The starting design is an 81-residue helical minibinder set against a probable molybdenum cofactor guanylyltransferase from a Bacteroidales bacterium. Its fifth helix lies across the target, with help from helices 2 and 3. Nothing here is measured in a laboratory: every structure is computed, and every effect is judged from the predicted interface.

Target sequence: MQQVTLAILAGGKSSRLGGIDKALITVDGIALISRIYNTFNGEVSEVIVISNNGNRYPVEAKIFPDIVKNCGPLGGIHSALANASNSTVFIVSVDMPFANKDIYLQLLNLFFQVNAEIVVPQHGNYIEPLFGIYSKSLETRVSDILSDRQGHPVLALLNQSNTHFLQLPDDYPTRMWFYNINTPDDLKALEL

Starting binder sequence: MESFEDVLKKALFTDDKEKRRYWLEILLEQLFRNSDIIEIILKLDEEDKKKFIEILESYMKESDKAIDRVQLYLIIKDIKQ

Here is the predicted structure of the unmutated complex.
Amino acid sequence: MQQVTLAILAGGKSSRLGGIDKALITVDGIALISRIYNTFNGEVSEVIVISNNGNRYPVEAKIFPDIVKNCGPLGGIHSALANASNSTVFIVSVDMPFANKDIYLQLLNLFFQVNAEIVVPQHGNYIEPLFGIYSKSLETRVSDILSDRQGHPVLALLNQSNTHFLQLPDDYPTRMWFYNINTPDDLKALEL
Amino acid sequence: MESFEDVLKKALFTDDKEKRRYWLEILLEQLFRNSDIIEIILKLDEEDKKKFIEILESYMKESDKAIDRVQLYLIIKDIKQ
């Protein structure tokens, strides 16, 4: 078993939905953060949570805030890489209630096979950077990108790194695995 | 073996709820195996598209798991564009 840190990104601008911490909203009776934890905990050696809310979560994991505040997802990635104990870091947004374990295993295999710094899925024209394997060695590179104290897209890091893409079909099952809850309407489609 | 077009016609025009559900489940299985065949649904006239959306929405309300509902939601979005 590879030594991997799972970093669950639970903080940031879209961390709340209708005044509620999004990580604690339930789908089929299970909190979003618990769904991610339950899916991957048996496949990793460490779990950490990146959150700026001060909340506690129903998972067994250390909680860290963003080190560089108010910089969007790269701020979360930076904190994940800085606080991870392992050199291989699996970064997952809490927004993905149906995140898929087999895809994670494929990313991990590709990461070592090609000696990548980053591996993320690609399906059609979509890239999923918040479901990806990142080398902890990128910490200083992310810090440099964030040195202007402004938010930058995750693509900025990908473009400056040895990034490889796991090719997936652009079909309905794949789009479902990467479904994101960003708005009340996204959540409403899931509830009946 | 029935074609996707034959199954689609049966799902659209069968009045009995349980028979319609049977055909719809076959249709969805074919669509999940080869999502490119959505193009056949997209070529329906607007009246038939609206009817198919209503059928999918009714089936979605009966689905017990959110994962199944999101797959139907994604299909509906493509039909509506």

On helix 5, the binder's A66, I67, V70, Q71, Y73 and L74 cover a largely hydrophobic patch that includes target F98, M176, Y179 and L190. Salt bridges flank it, from binder R69 to target D28 and from binder D78 to target R175. Target Y172 is surrounded by the binder's L31, F32, S35, I38, L74, I75 and D78, with a hydrogen bond from D78 and another, to its backbone, from S35. Each variant is built on the best design so far, called the incumbent, and compared with it.

The first variant combines K65->Y, A66->I and Y73->R, and the predicted effect is strongly negative. It yields no reliable placement on the target, so only the old contacts offer clues. Binder K65 only grazes target D28, but A66 fits against target F98 and L190, and Y73 against target Y179 and A189. A branched isoleucine may crowd the first site, while arginine brings charge to an aromatic contact. The starting design remains the incumbent.

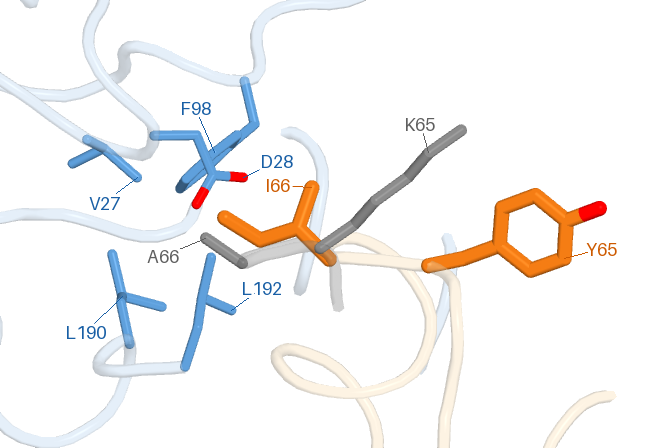
Binder A66->I and K65->Y near target D28, F98 and L190, with old side chains in gray, new ones in orange and target residues in blue. Each close-up shows one of several predicted models, with close polar atoms joined by dashes; the text counts only contacts that most of the models share.

With K61->L, Y73->P and I75->G, the predicted effect is strongly negative, again without a dependable pose. Binder K61 has no lasting contact, whereas Y73 and I75 rest on target Y179 and Y172, respectively. Proline lacks the backbone NH that a helix needs, and glycine makes a chain more flexible, so together they probably unsettle helix 5 while stripping away contact surface.

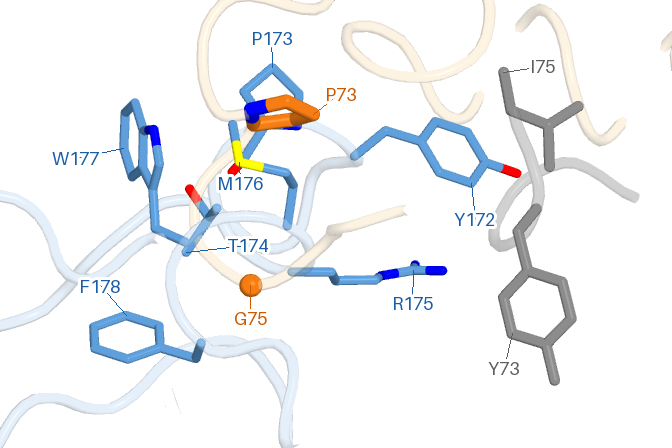
Binder Y73->P and I75->G, laid onto the incumbent's pose, beside target Y172, R175 and M176.

A66->L, I67->L and D78->E together have a negative predicted effect. Binder L66 keeps target F98 and reaches target V27 and R35, but gives up alanine's contact with L190 and its backbone hydrogen bond to D28. Binder L67 still meets target F98 and M176. E78 preserves the polar bonds of D78, yet no longer lies against target Y172, and neither do binder I38 and L74. Although some new contacts form elsewhere, the longer side chains may disturb how the helix is seated.

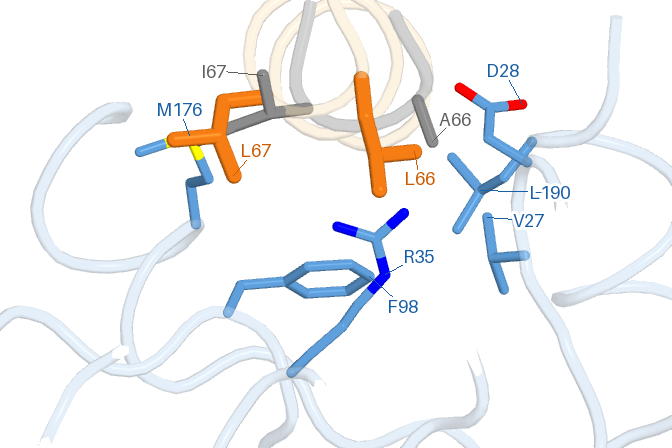
Binder A66->L and I67->L with target V27, D28, R35, F98 and M176.

For L31->V with M60->A, the predicted effect is negative. The contacts do not explain it: binder position 31 still touches target Y172, and position 60 still only brushes target L192. Both replacements shrink hydrophobic side chains, which might loosen the binder's own packing.

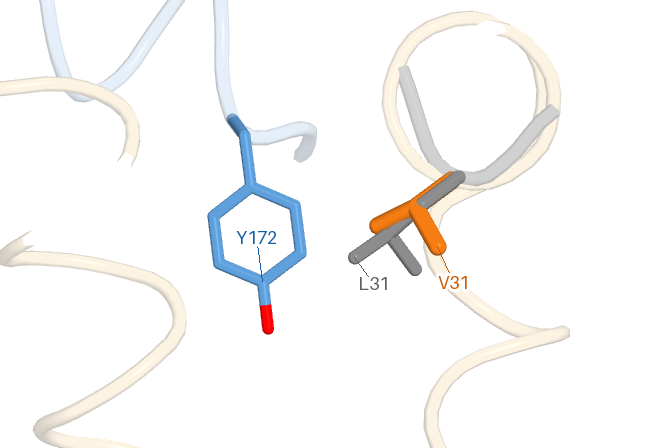
Binder L31->V next to target Y172.

Pairing V70->I with L74->M gives a large negative predicted effect. Binder V70 sits among target F98, M176, Y179 and L190, and isoleucine, although larger, loses M176. Methionine at 74 retains leucine's target partners Y172, R175 and M176 and adds Y179, while binder I38 comes away from target Y172. The middle of the interface seems sensitive to shape as well as hydrophobicity, though neither replacement can be blamed separately.

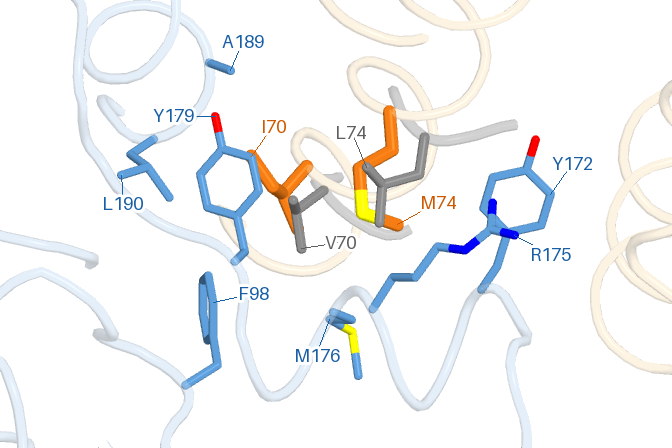
Binder V70->I and L74->M among target F98, Y172, M176, Y179 and L190.

The next variant carries L31->Y, R69->I and D78->V, and its predicted effect is strongly negative. No trustworthy pose emerges. In the incumbent, binder R69 and D78 pair with target D28 and R175, and neither isoleucine nor valine can supply those salt bridges or any side-chain hydrogen bond. Losing polar partners at both ends of the patch is a plausible cause, and a bulkier residue at 31, beside target Y172, may contribute.

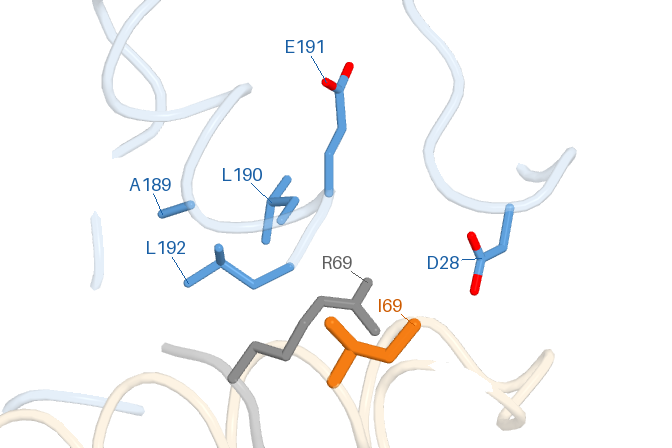
Binder R69->I near target D28, L190 and L192.

The variant with R69->K and Q71->L has a positive predicted effect. Binder K69 keeps the hydrogen bond to the backbone of target L190 and leans on that residue, but lacks the salt bridge to D28, which therefore looks dispensable here. Where Q71 meets only target M176, L71 also meets Y172. Elsewhere, binder F32 gains target P173 and M176, while binder L31 leaves Y172 and A66 leaves L190. Leucine plausibly suits the space between an aromatic ring and a methionine better than a polar amide does, though the two replacements are not tested apart. Both pass into the new incumbent.

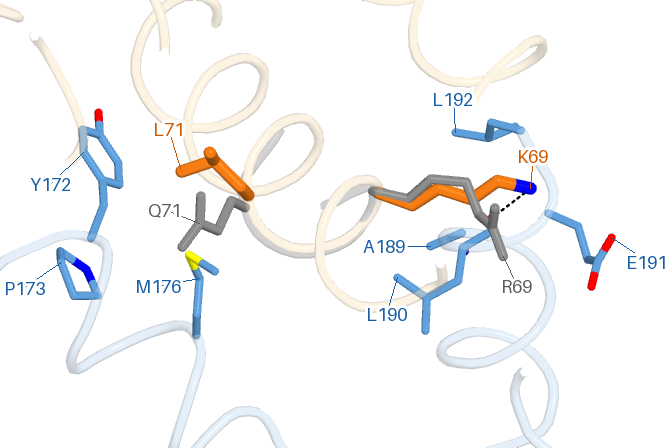
Binder R69->K and Q71->L with target Y172, M176 and L190.

Adding L71->I and D78->P produces a strongly negative predicted effect, and the binder's position becomes uncertain. Proline cannot reproduce the bonds of D78 to target Y172 and R175, and it may distort the end of the helix. Isoleucine branches closer to the backbone than leucine and may fit less well between target Y172 and M176.

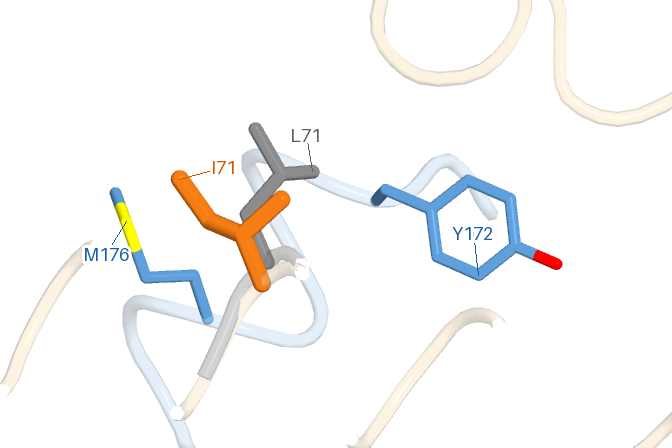
Binder L71->I beside target Y172 and M176.

For F32->Y, I67->A and I75->V, the predicted effect is positive. The binder's ring at 32 shifts from target P173 and M176 to Y172 and P173. The smaller A67 still touches target F98 and M176, and V75 still touches Y172. Binder L31 also regains target Y172, and L71 gains P173. One reading is that trimming two side chains lets the helices settle around Y172 and P173, but the credit belongs to the set. All three join K69 and L71 in the incumbent.

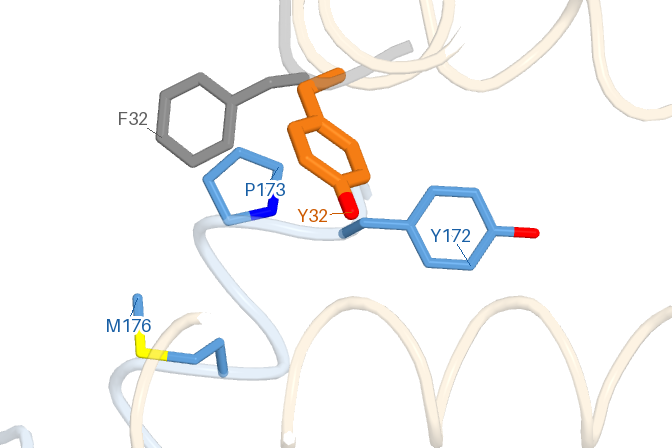
Binder F32->Y with target Y172, P173 and M176.

V70->L combined with Y73->S has a large negative predicted effect. Binder L70 keeps the same target neighbors as valine, but S73 makes no stable contact where tyrosine rests on target Y179. Farther away, binder Y32 moves from target Y172 and P173 to M176, and binder S35 loses its hydrogen bond to the Y172 backbone. The ring at 73 may help brace the whole interface, although this pair alone cannot separate its loss from the added bulk at 70.

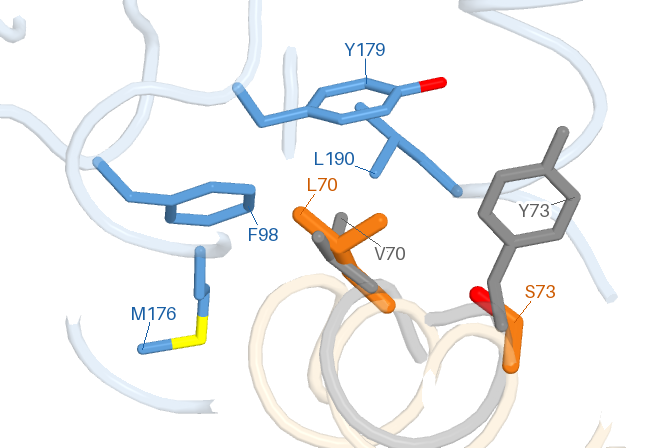
Binder V70->L and Y73->S near target F98, M176, Y179 and L190.

When Y32->V, I38->F and D64->F are made together, the predicted effect is strongly negative. Binder V32 holds target P173 but no longer reaches Y172. The phenylalanines at 38 and 64 only skim target Y172 and D28, as their predecessors do. Binder S35 loses both its packing and its hydrogen bond with Y172, and binder L71 loses target M176. Aromatic rings at the margins apparently cannot make up for a thinner enclosure around Y172.

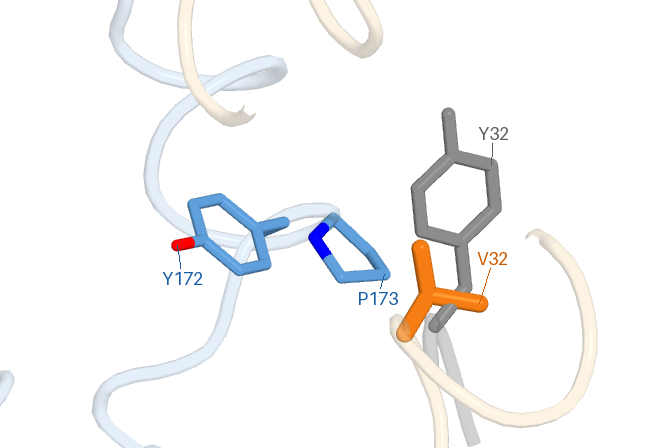
Binder Y32->V beside target Y172 and P173.

D6->E, Y59->H and V70->L give a roughly neutral predicted effect, so the incumbent stays. Binder positions 6 and 59 have no persistent target contact before or after. L70 again meets target F98, M176, Y179 and L190, while Y179 trades its contact with binder Y73 for one with L74. Leucine can thus be tolerated at 70, which points toward Y73->S, alone or in combination, as the trouble in the earlier pair.

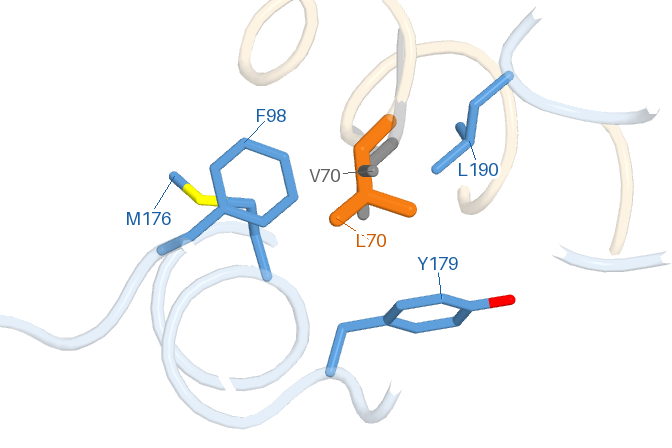
Binder V70->L among target F98, M176, Y179 and L190.

With L12->V alongside V70->L, the predicted effect is negative. Binder L70 has the same partners, and target Y179 again passes from binder Y73 to L74, but now binder S35 also loses its hydrogen bond to the backbone of target Y172. Position 12, in helix 1, makes no regular contact with the target, so any influence it has is probably indirect, perhaps through the binder's fold.

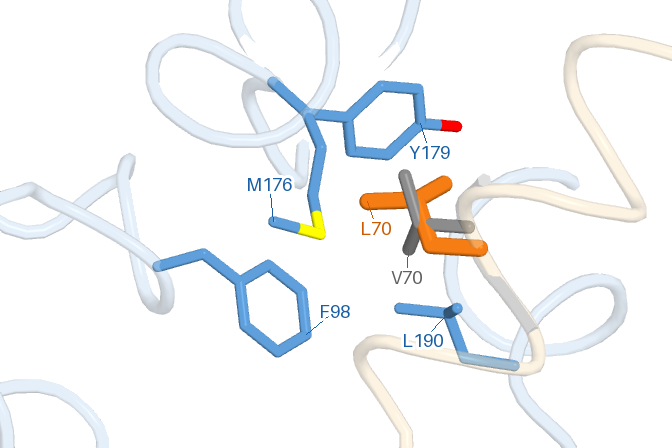
Binder V70->L facing target F98, M176, Y179 and L190.

A variant bearing S35->E, V70->F and L74->V shows a strongly negative predicted effect, and the binder shifts on the target. Binder F70 extends to target I181 and A189, while V74 loses Y172 and R175 and lies on M176 and Y179. E35 lacks serine's hydrogen bond and only grazes target P169, D170 and D171, where the aspartates may repel it. Binder Y32 also loses target Y172, and A66 loses D28 and F98. The large ring at 70 may gain its extra reach by levering other residues out of place.

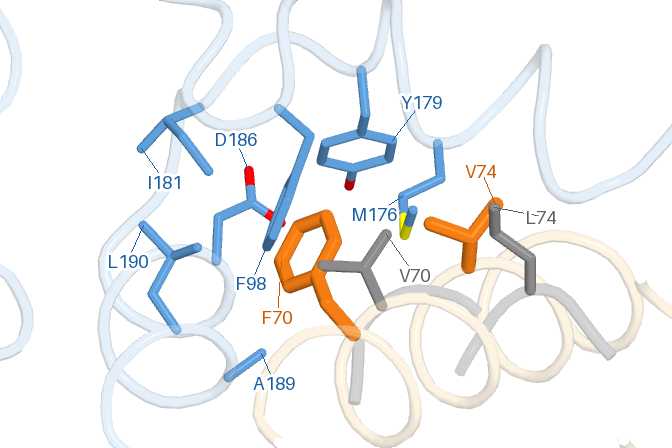
Binder V70->F and L74->V with target F98, M176, Y179, I181 and A189.

Y32->F, A67->V and L74->F have a large negative predicted effect. Binder F32 keeps target Y172 but loses P173, which binder L71 also loses. V67 has the same partners as alanine, and F74 exchanges target M176 for Y179. Earlier incumbents accommodate both phenylalanine at 32 and a larger residue at 67, so the rigid ring at 74 is the likeliest cause, though it is not isolated.

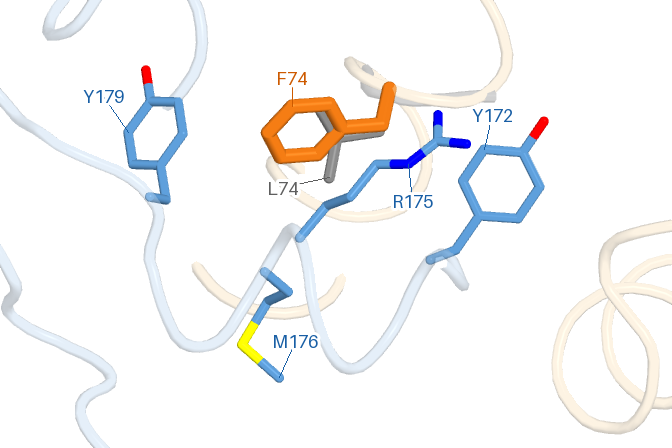
Binder L74->F among target Y172, R175, M176 and Y179.

The best design overall is the incumbent carrying F32->Y, I67->A, R69->K, Q71->L and I75->V. Relative to the start, their combined predicted effect is strongly positive, and the interface is modelled with confidence.

Final binder sequence: MESFEDVLKKALFTDDKEKRRYWLEILLEQLYRNSDIIEIILKLDEEDKKKFIEILESYMKESDKAADKVLLYLVIKDIKQ

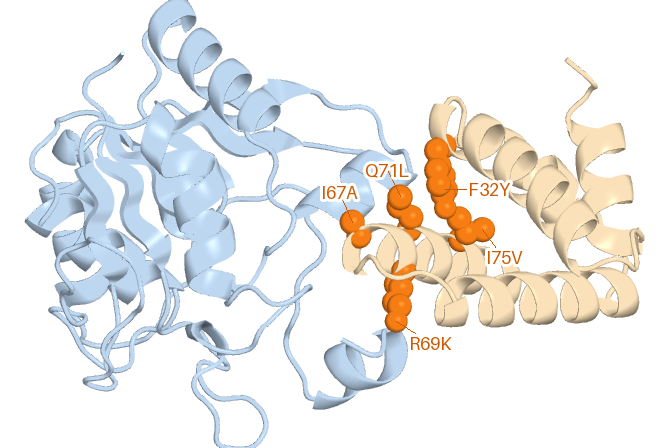
The whole final complex, with the target in pale blue, the binder in pale orange and side chains that differ from the start as orange spheres.

Against this target, the predictions favor an unbroken helix across target F98, M176, Y179 and L190, together with a close enclosure of target Y172 and P173. Along that binder helix, they prefer small residues at 66 and 67, valine at 70 (leucine is at best neutral), leucines at 71 and 74, tyrosine at 73 and a compact valine at 75. Binder L31 and an aromatic residue at 32 complete the enclosure. The favored polar contacts run from binder S35 to the backbone of target Y172, from binder D78 to target Y172 and R175, and from the backbone of binder A66 to target D28, while a salt bridge from position 69 appears optional. With the caution that these replacements all come in groups, the predictions disfavor proline or glycine in helix 5, extra bulk at 66, aromatic rings at 70 or 74, an acidic residue at 35, and loss of the ring at 32 or 73 or of the carboxylate at 78.